User: An arginine stands on one helix of this target, near a patch of greasy side chains. The target is a C2H2-type domain-containing protein from an Acidobacteriota bacterium, possibly just one domain of it, and the binder is a nanobody.

Target: MPNYRCPMCRKICAEHLDLARHYLGQTDKKHKEWLKTQGLSYAALIKAQVTEFGNKGYEALAEVLKKEATVIDEI

Starting nanobody: DVQLQASGGGSVQAGGSLRLSCVASQNISRFNLMGWYRQVPGSQRERVALIMADYIYYAGSVEGRFTISRDNAKNSIYLQMNNLKPEDSAVYYCRADRDREYWGQGTQVTVSS

The two are predicted to dock like this:
């Protein structure tokens, strides 16, 4: 089963939702700026995640990561 | 594996204060979302206070009375609860996210009139 690597660091997760959770925990400039290149706002995603029911912030980012994260077939 | 241990609950009269603590088994600087939920029997667990990066959320019913904080050196998050009301009575659970959601066992808060 594949794993997925963060576009901006070496973190690997088994699911895109978990990768999104990792990503939004990163506060450095590189991670924040990459979101802008994808048409996303770090502040808006954080706000959605903490103010809305469920995992709306993580889910929105996970959809982008399905397209952009590196697929790792074997670890 | 991450374990969360919540403590600090107890019985108090209305108008009183309590401070809840949640200690993580791993460094909390790597967690992105952390906070407190509460649940009364027969109801869904509800959000009380959440912190993620620079953003803090409080439920309307507790805003101005409760304060969430974190202390990375002690691997802990706290909930300072002031001016407690009987409707604040519940089991309080801490939550922390890293690679997945982690939950503490809960600590009972009982506020009597």
């Amino acid at each position: 089963m594949p794993n997925y690597r963060c576009p901006m660091c070496r973190k690997i997760c088994a699911e895109h939702l978990d990768l999104a959770r990792h990503y939004l925990g990163q506060t450095d400039k590189k991670h924040k700026e990459w979101l802008k290149t994808q048409g996303l706002s770090y502040a808006a995603l954080i706000k959605a995640q903490v103010t809305e029911f469920g995992n709306k912030g993580y889910e929105a980012l996970a959809e982008v990561l399905k397209k952009e994260a590196t697929v790792i077939d074997e670890i | 594996d991450v374990q969360l241990q919540a403590s600090g609950g107890g019985s108090v009269q209305a108008g009183g204060s309590l401070r809840l603590s949640c200690v993580a088994s791993q460094n909390i600087s790597r967690f992105n979302l952390m906070g407190w939920y509460r649940q009364v029997p027969g109801s869904q667990r509800e959000r009380v206070a959440l912190i993620m990066a620079d953003y803090i959320y409080y439920a309307g019913s507790v805003e101005g009375r409760f304060t969430i904080s974190r202390d990375n050196a002690k691997n802990s998050i706290y909930l300072q609860m002031n001016n407690l009301k009987p409707e604040d009575s519940a089991v309080y659970y801490c939550r922390a996210d890293r690679d997945r959601e982690y939950w503490g066992q809960g600590t009972q808060v009982t506020v009597s009139s």

How do they meet?

Advisor: That arginine is R21, and the binder's CDR3 loop forms a salt bridge to it through D97. CDR1 lies by target G25, CDR2 covers target L24, I46 and V50, and the binder's framework R47 hydrogen-bonds to the backbone around V50. Numbering is sequential along each chain, with no antibody scheme. All structures and binding effects here are computed, and none has been tested by experiment.

User: The first round changes the binder from N to H at position 32, Y to V at 55 and D to S at 99. What happens?

Advisor: Predicted binding is improved, and this becomes the baseline. In CDR1, H32 stays against target G25 but gives up the asparagine's hydrogen bonds to R21 and Y58. In CDR2, the smaller V55 keeps target I46 and V50 while leaving K47. In CDR3, S99 retains a backbone hydrogen bond to target R21. These contacts don't explain the gain.

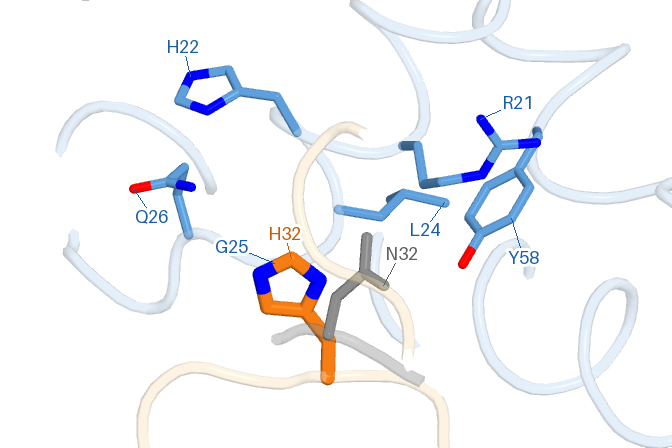
N to H at position 32 near target R21, G25 and Y58, with the old side chain gray, the new one orange and target residues blue. The close-ups each come from a single predicted structure, whose polar contacts are dashed; the text counts only contacts that most of the models share.

User: What about D to E at position 97 with R to P at 98?

Advisor: Predicted affinity is lower, so the baseline stands. Binder D97 bridges to target R21 and hydrogen-bonds to Y58, whereas R98 only grazes the target. The variant cannot be placed reliably, so its contacts are unknown. Glutamate may be too long, or proline may constrain the loop.

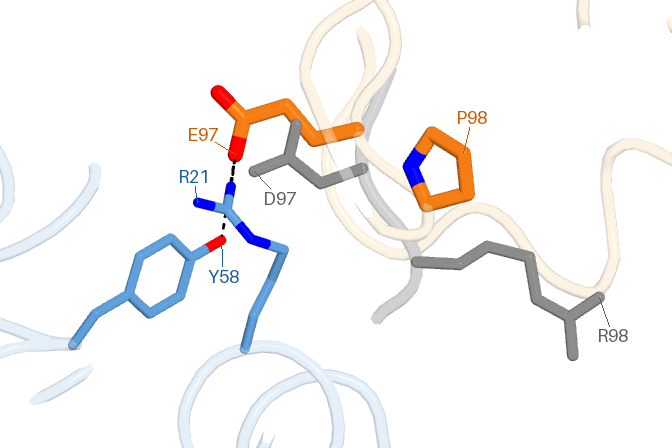
D to E at 97 and R to P at 98, with target R21 and Y58.

User: And H to D at position 32 with S to K at 99?

Advisor: This pair is computed to be unfavorable and is dropped. Binder H32 rests on target G25 and S99 bonds to R21, but the new arrangement is uncertain. Lysine could be repelled by target K11 and R21, or aspartate could be costly to bury against G25.

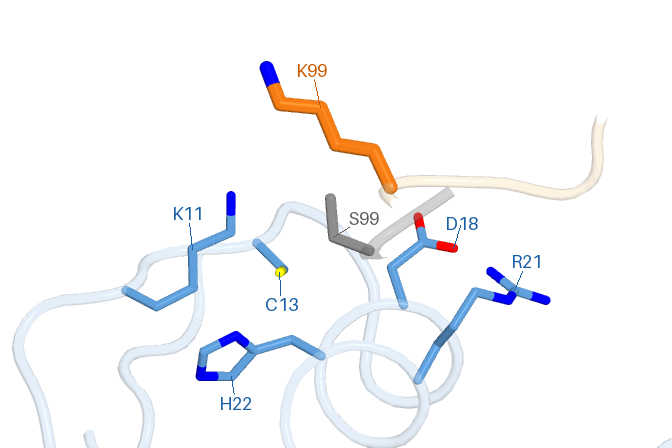
S to K at 99, with target K11, D18 and R21.

User: How does CDR2 take M to Y at position 52 and V to Y at 55?

Advisor: The variant is predicted to bind more weakly and is set aside. The original side chains share the target's I46 and V50 patch, and no dependable pose emerges with tyrosines. The starting design accommodates Y55, so crowding by Y52, or by the rings together, seems likelier.

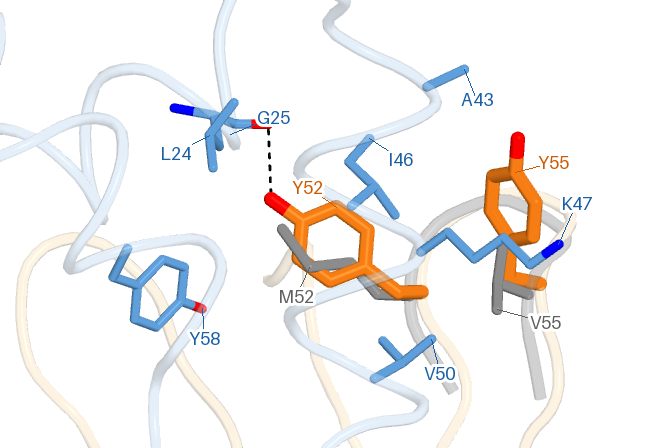
M to Y at 52 and V to Y at 55, with target L24, I46 and V50.

User: Next is L to I at position 50, D to Y at 97 and S to L at 99.

Advisor: That brings a large predicted loss, and nothing is kept. Binder L50 touches target V50, while D97 and S99 engage R21. The variant's position is unresolved. Tyrosine cannot replace the salt bridge, a plausible cause, though the other mutations may contribute.

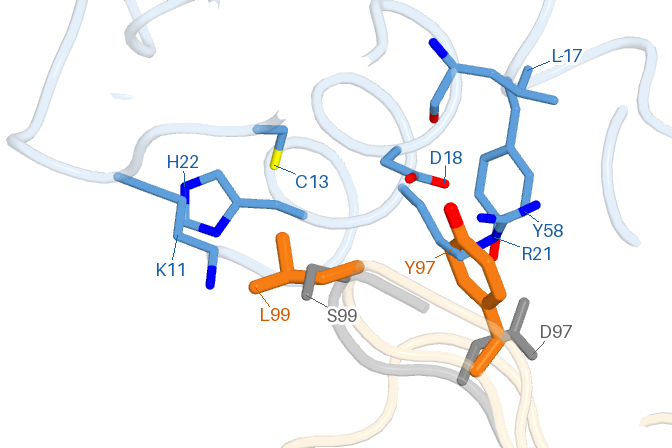
D to Y at 97 and S to L at 99, overlaid on the earlier pose near target R21 and Y58.

User: What follows from F to L at position 31 and S to D at 99?

Advisor: Predicted binding is greatly improved, making this the baseline. Binder F31 has no stable contact, but leucine nestles against target G25, T27 and Y42. D99 trades serine's backbone bond to R21 for a salt bridge with target K11, while binder E101 loses its bridge to R21. Better packing and charge pairing may both help.

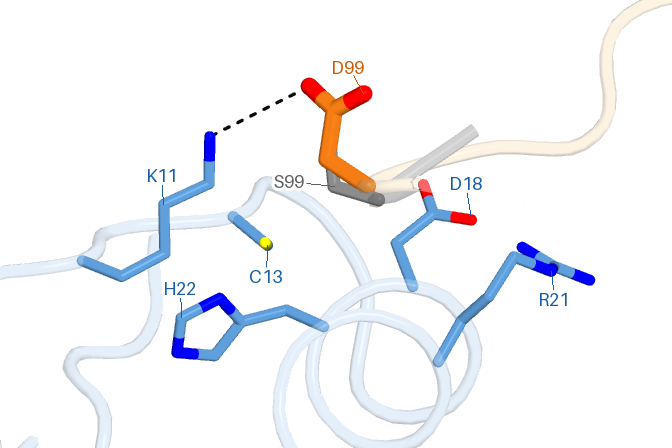
S to D at 99, with target K11, D18 and R21.

User: What does S to N at position 29 do alone?

Advisor: It gives a predicted gain and joins the baseline. Both side chains hydrogen-bond to the backbone of target G25, although asparagine loses serine's close packing there. Binder A53 now meets target I46, so a small shift in seating may be responsible.

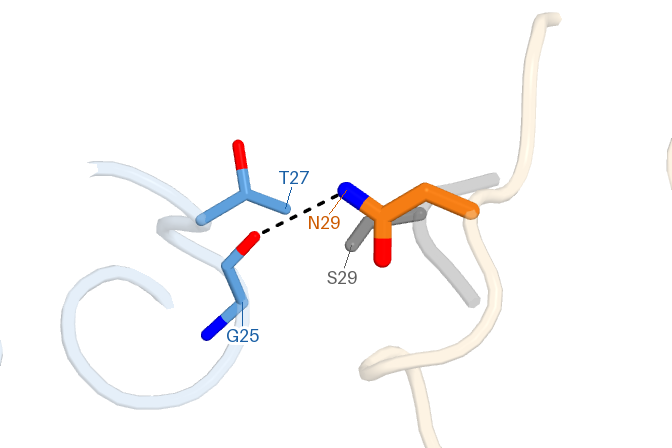
S to N at 29, with target G25 and T27.

User: And D to S at position 99, by itself?

Advisor: Predicted affinity is much lower, so D99 stays. Serine loses the salt bridge to target K11 and only brushes its surroundings. Binder N29 and L31 also slip off target G25, and new contacts, including binder E101 with R21, do not compensate. Serine is part of the first round's predicted gain, so aspartate's value probably depends on this setting, where it reaches K11.

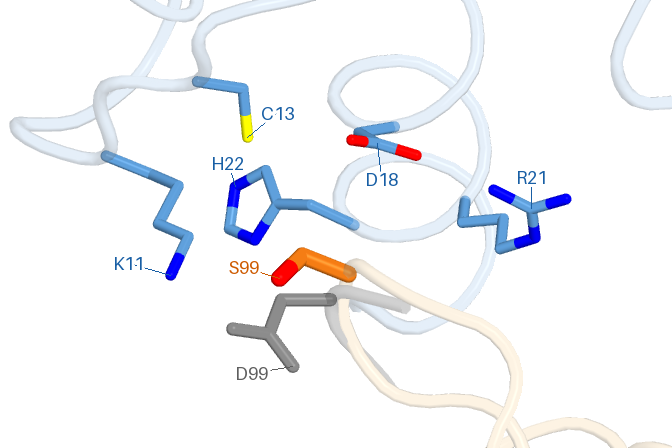
D to S at 99, with target K11, R21 and H22.

User: How about L to Y at position 50 with R to K at 95?

Advisor: Predicted binding is essentially unchanged, and neither is adopted. Binder Y50 lies against target V50 as leucine does. In CDR3, R95 puts a positive charge near target R21, while K95 makes no lasting contact. Any relief from repulsion may be small or offset by the tyrosine.

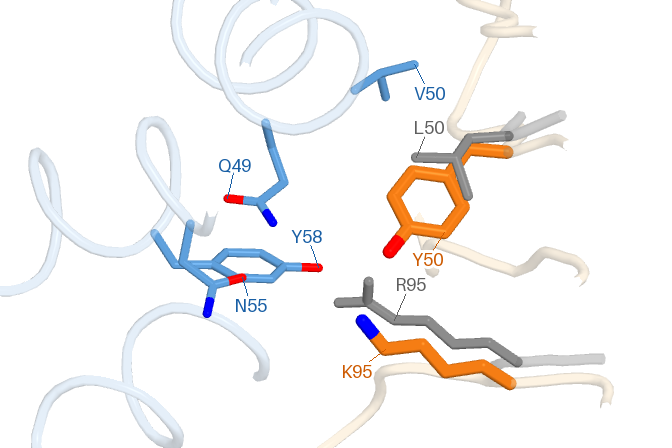
L to Y at 50 and R to K at 95, with target Q49, V50 and Y58.

User: Suppose R to K at position 95 comes with R to L at 98.

Advisor: This design is predicted to bind more tightly, and both mutations carry forward. K95 again avoids target R21. Where R98 only skims the surface, L98 forms a backbone-to-backbone hydrogen bond with target H22. Binder E101 regains its bridge to R21, though binder M52 leaves target Q49. Less positive charge may let CDR3 settle closer, but neither mutation is tested alone.

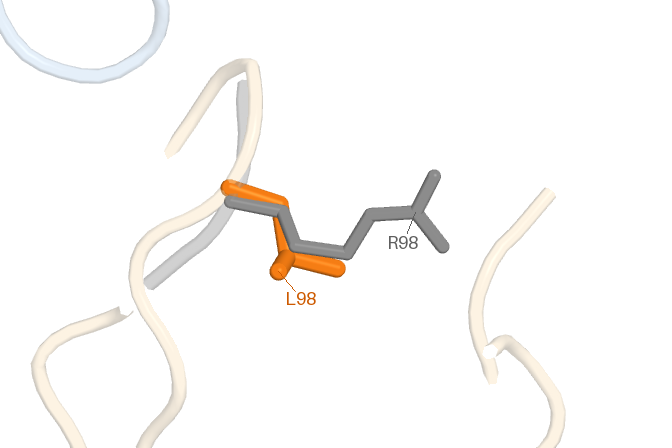
R to L at 98, with no target residue near enough to be drawn.

User: What of L to I at position 31, R to K at 100 and E to Y at 101?

Advisor: Predicted binding is sharply reduced, and the baseline holds. Binder I31 keeps target G25 and T27 but exchanges Y42 for L24 and I46. Position 100 remains marginal. Y101 leans on target R21 without glutamate's salt bridge, and binder L98 loses its bond to H22. Either the altered branching or the missing charge could be costly.

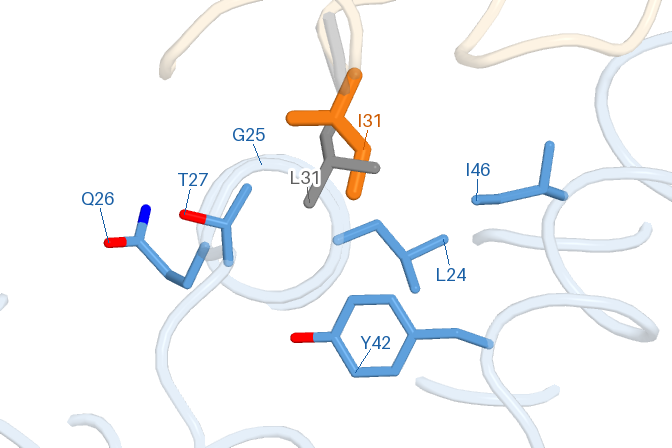
L to I at 31, with target L24, G25, T27, Y42 and I46.

User: Does Y to N at position 57 matter?

Advisor: Predicted affinity is about the same, so Y57 remains. Asparagine still touches target V50, suggesting that this CDR2 contact needs no aromatic ring.

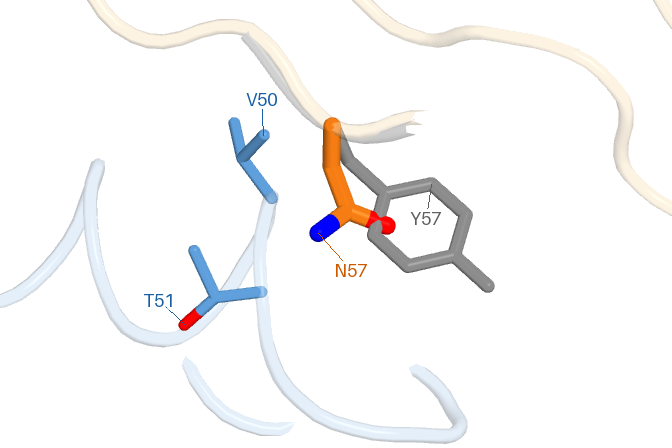
Y to N at 57, with target V50 and T51.

User: What about D to R at both positions 97 and 99?

Advisor: The predicted loss is large, and both are discarded. The aspartates pair with target R21 and K11, so arginines would turn attraction into repulsion. That is an inference, since the variant has no trustworthy pose.

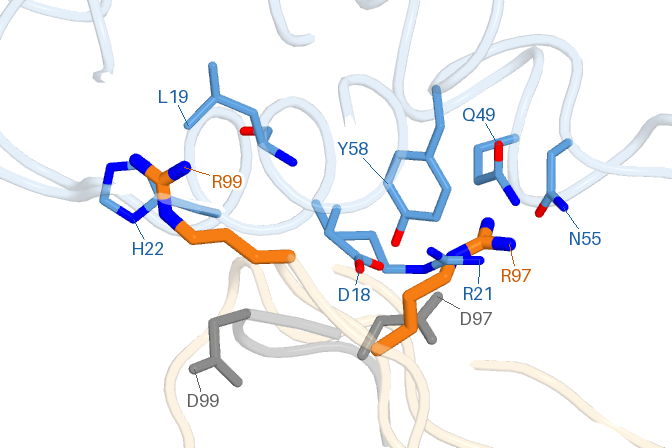
D to R at 97 and 99, overlaid on the earlier pose near target D18, R21 and Y58.

User: And M to I at position 52, V to M at 55 and D to R at 99?

Advisor: The combination is computed to be strongly unfavorable and is not kept. Where it sits is unclear. R99 forfeits the pairing with target K11, and reshaping the side chains over target I46 and V50 may add to the cost.

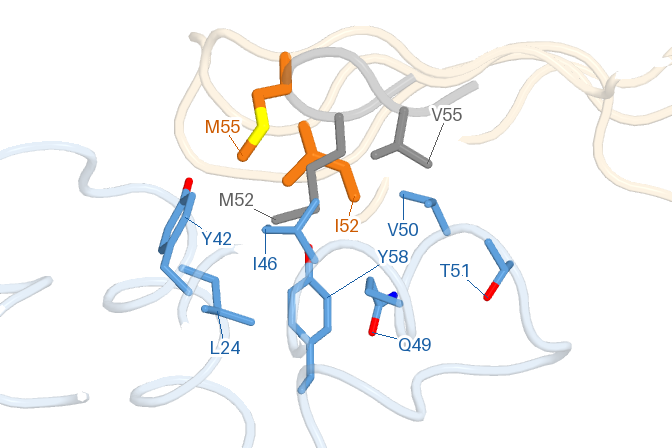
M to I at 52 and V to M at 55, with target L24, I46 and V50.

User: What happens with D to Q at position 97 and D to T at 99?

Advisor: The variant is predicted to bind far more weakly, leaving the baseline in place. Binder Q97 touches target Y58 and hydrogen-bonds to target N55, but lacks the bridge to R21. T99 hardly reaches K11. Binder L98 and E101 lose their bonds to the target too. Polarity alone apparently cannot replace the pair of charges.

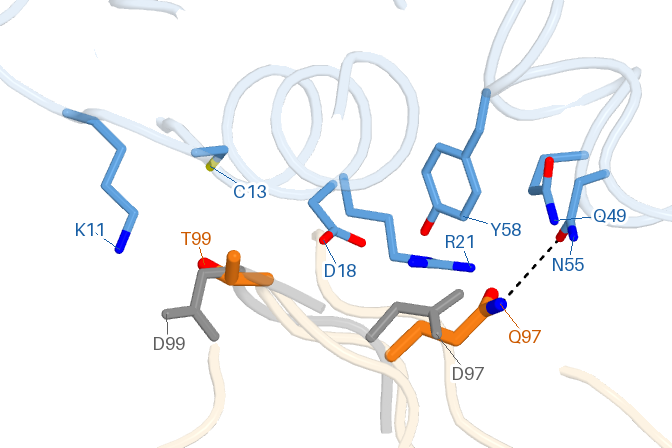
D to Q at 97 and D to T at 99, with target K11, R21, N55 and Y58.

User: How about D to F at position 97 with L to D at 98?

Advisor: Predicted affinity is far lower, so neither stays. Phenylalanine can make neither aspartate's salt bridge to target R21 nor its hydrogen bond to Y58. An acid next door apparently offers no rescue, and without a reliable structure the fate of the backbone bond to target H22 is unknown.

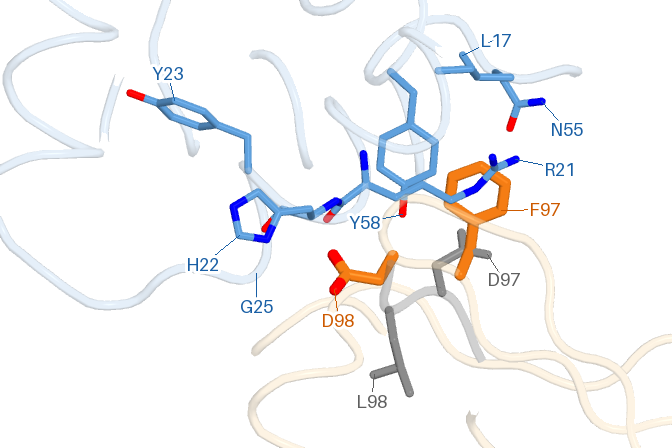
D to F at 97 and L to D at 98, overlaid on the earlier pose near target R21, H22 and Y58.

User: And L to R at position 31 with Y to L at 57?

Advisor: A large predicted loss results, and the baseline is retained. Binder R31 keeps target G25 and Y42 and bonds to the Q26 backbone, but loses T27. L57 still meets target V50, while binder R47 loses its bond to the target's E52 backbone. Since position 57 tolerates asparagine, the long, charged R31 is the likelier cause.

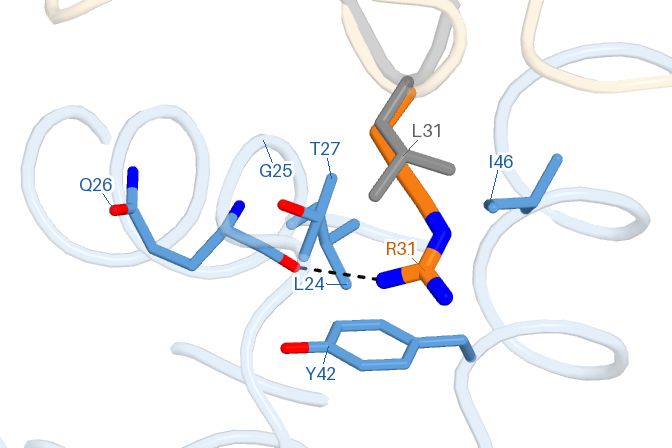
L to R at 31, with target G25, Q26, T27 and Y42.

User: What does M to Q at position 52 do?

Advisor: Predicted binding is effectively unchanged, and methionine stays. Glutamine loses target L24 but keeps I46 and V50. Both side chains are flexible and unbranched near the backbone, so shape may matter more here than hydrophobicity.

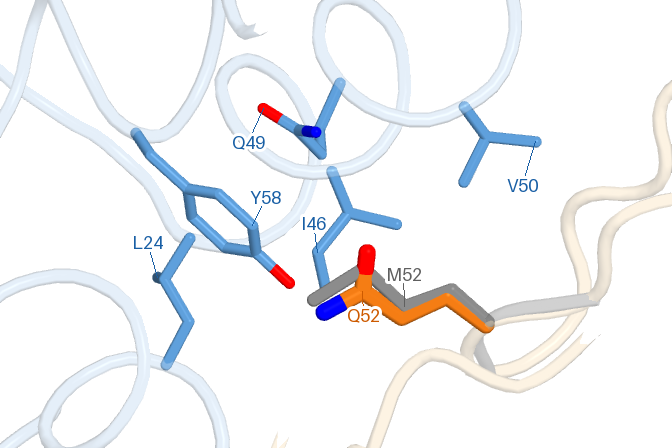
M to Q at 52, with target L24, I46 and V50.

User: Which design comes out best overall?

Advisor: The one from round ten, whose predicted affinity is much higher than the start's and whose interface is modelled with confidence. It carries N29, L31, H32, V55, K95 and L98, with D99 restored.

Final nanobody: DVQLQASGGGSVQAGGSLRLSCVASQNINRLHLMGWYRQVPGSQRERVALIMADVIYYAGSVEGRFTISRDNAKNSIYLQMNNLKPEDSAVYYCKADLDREYWGQGTQVTVSS

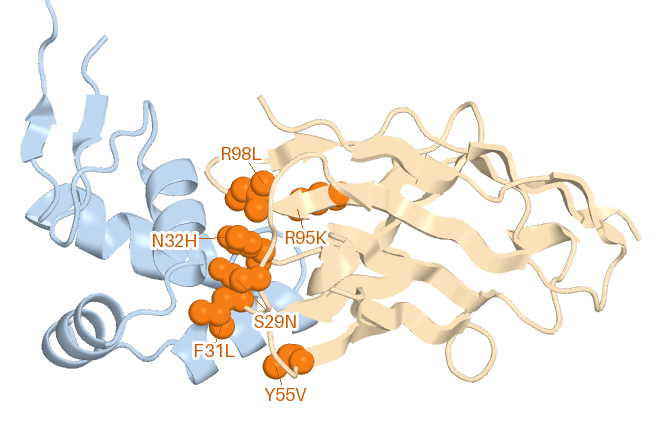
The final complex, with the target pale blue, the binder pale orange and side chains that differ from the start as orange spheres.

User: So what does this target want from a binder?

Advisor: The predictions favor an acidic CDR3, with binder D97 against target R21 and Y58, D99 paired with K11, and E101 supporting R21. Among these, only position 99 is tested alone. Lysine at 95 and leucine at 98 accompany a backbone bond to target H22.

In CDR1 they favor asparagine at 29, bonded to target G25, and leucine at 31 against G25, T27 and Y42. Over target I46 and V50, a flexible side chain at binder position 52 and valine at 55 fit, while positions 50 and 57 appear tolerant. Framework R47 adds backbone hydrogen bonds nearby, though it is never varied.

The predictions argue against positive charge at binder positions 97 and 99 and against removing the CDR3 acids from this design. Less certainly, they disfavor lengthening D97, replacing L31, or putting a ring or an early branch at position 52.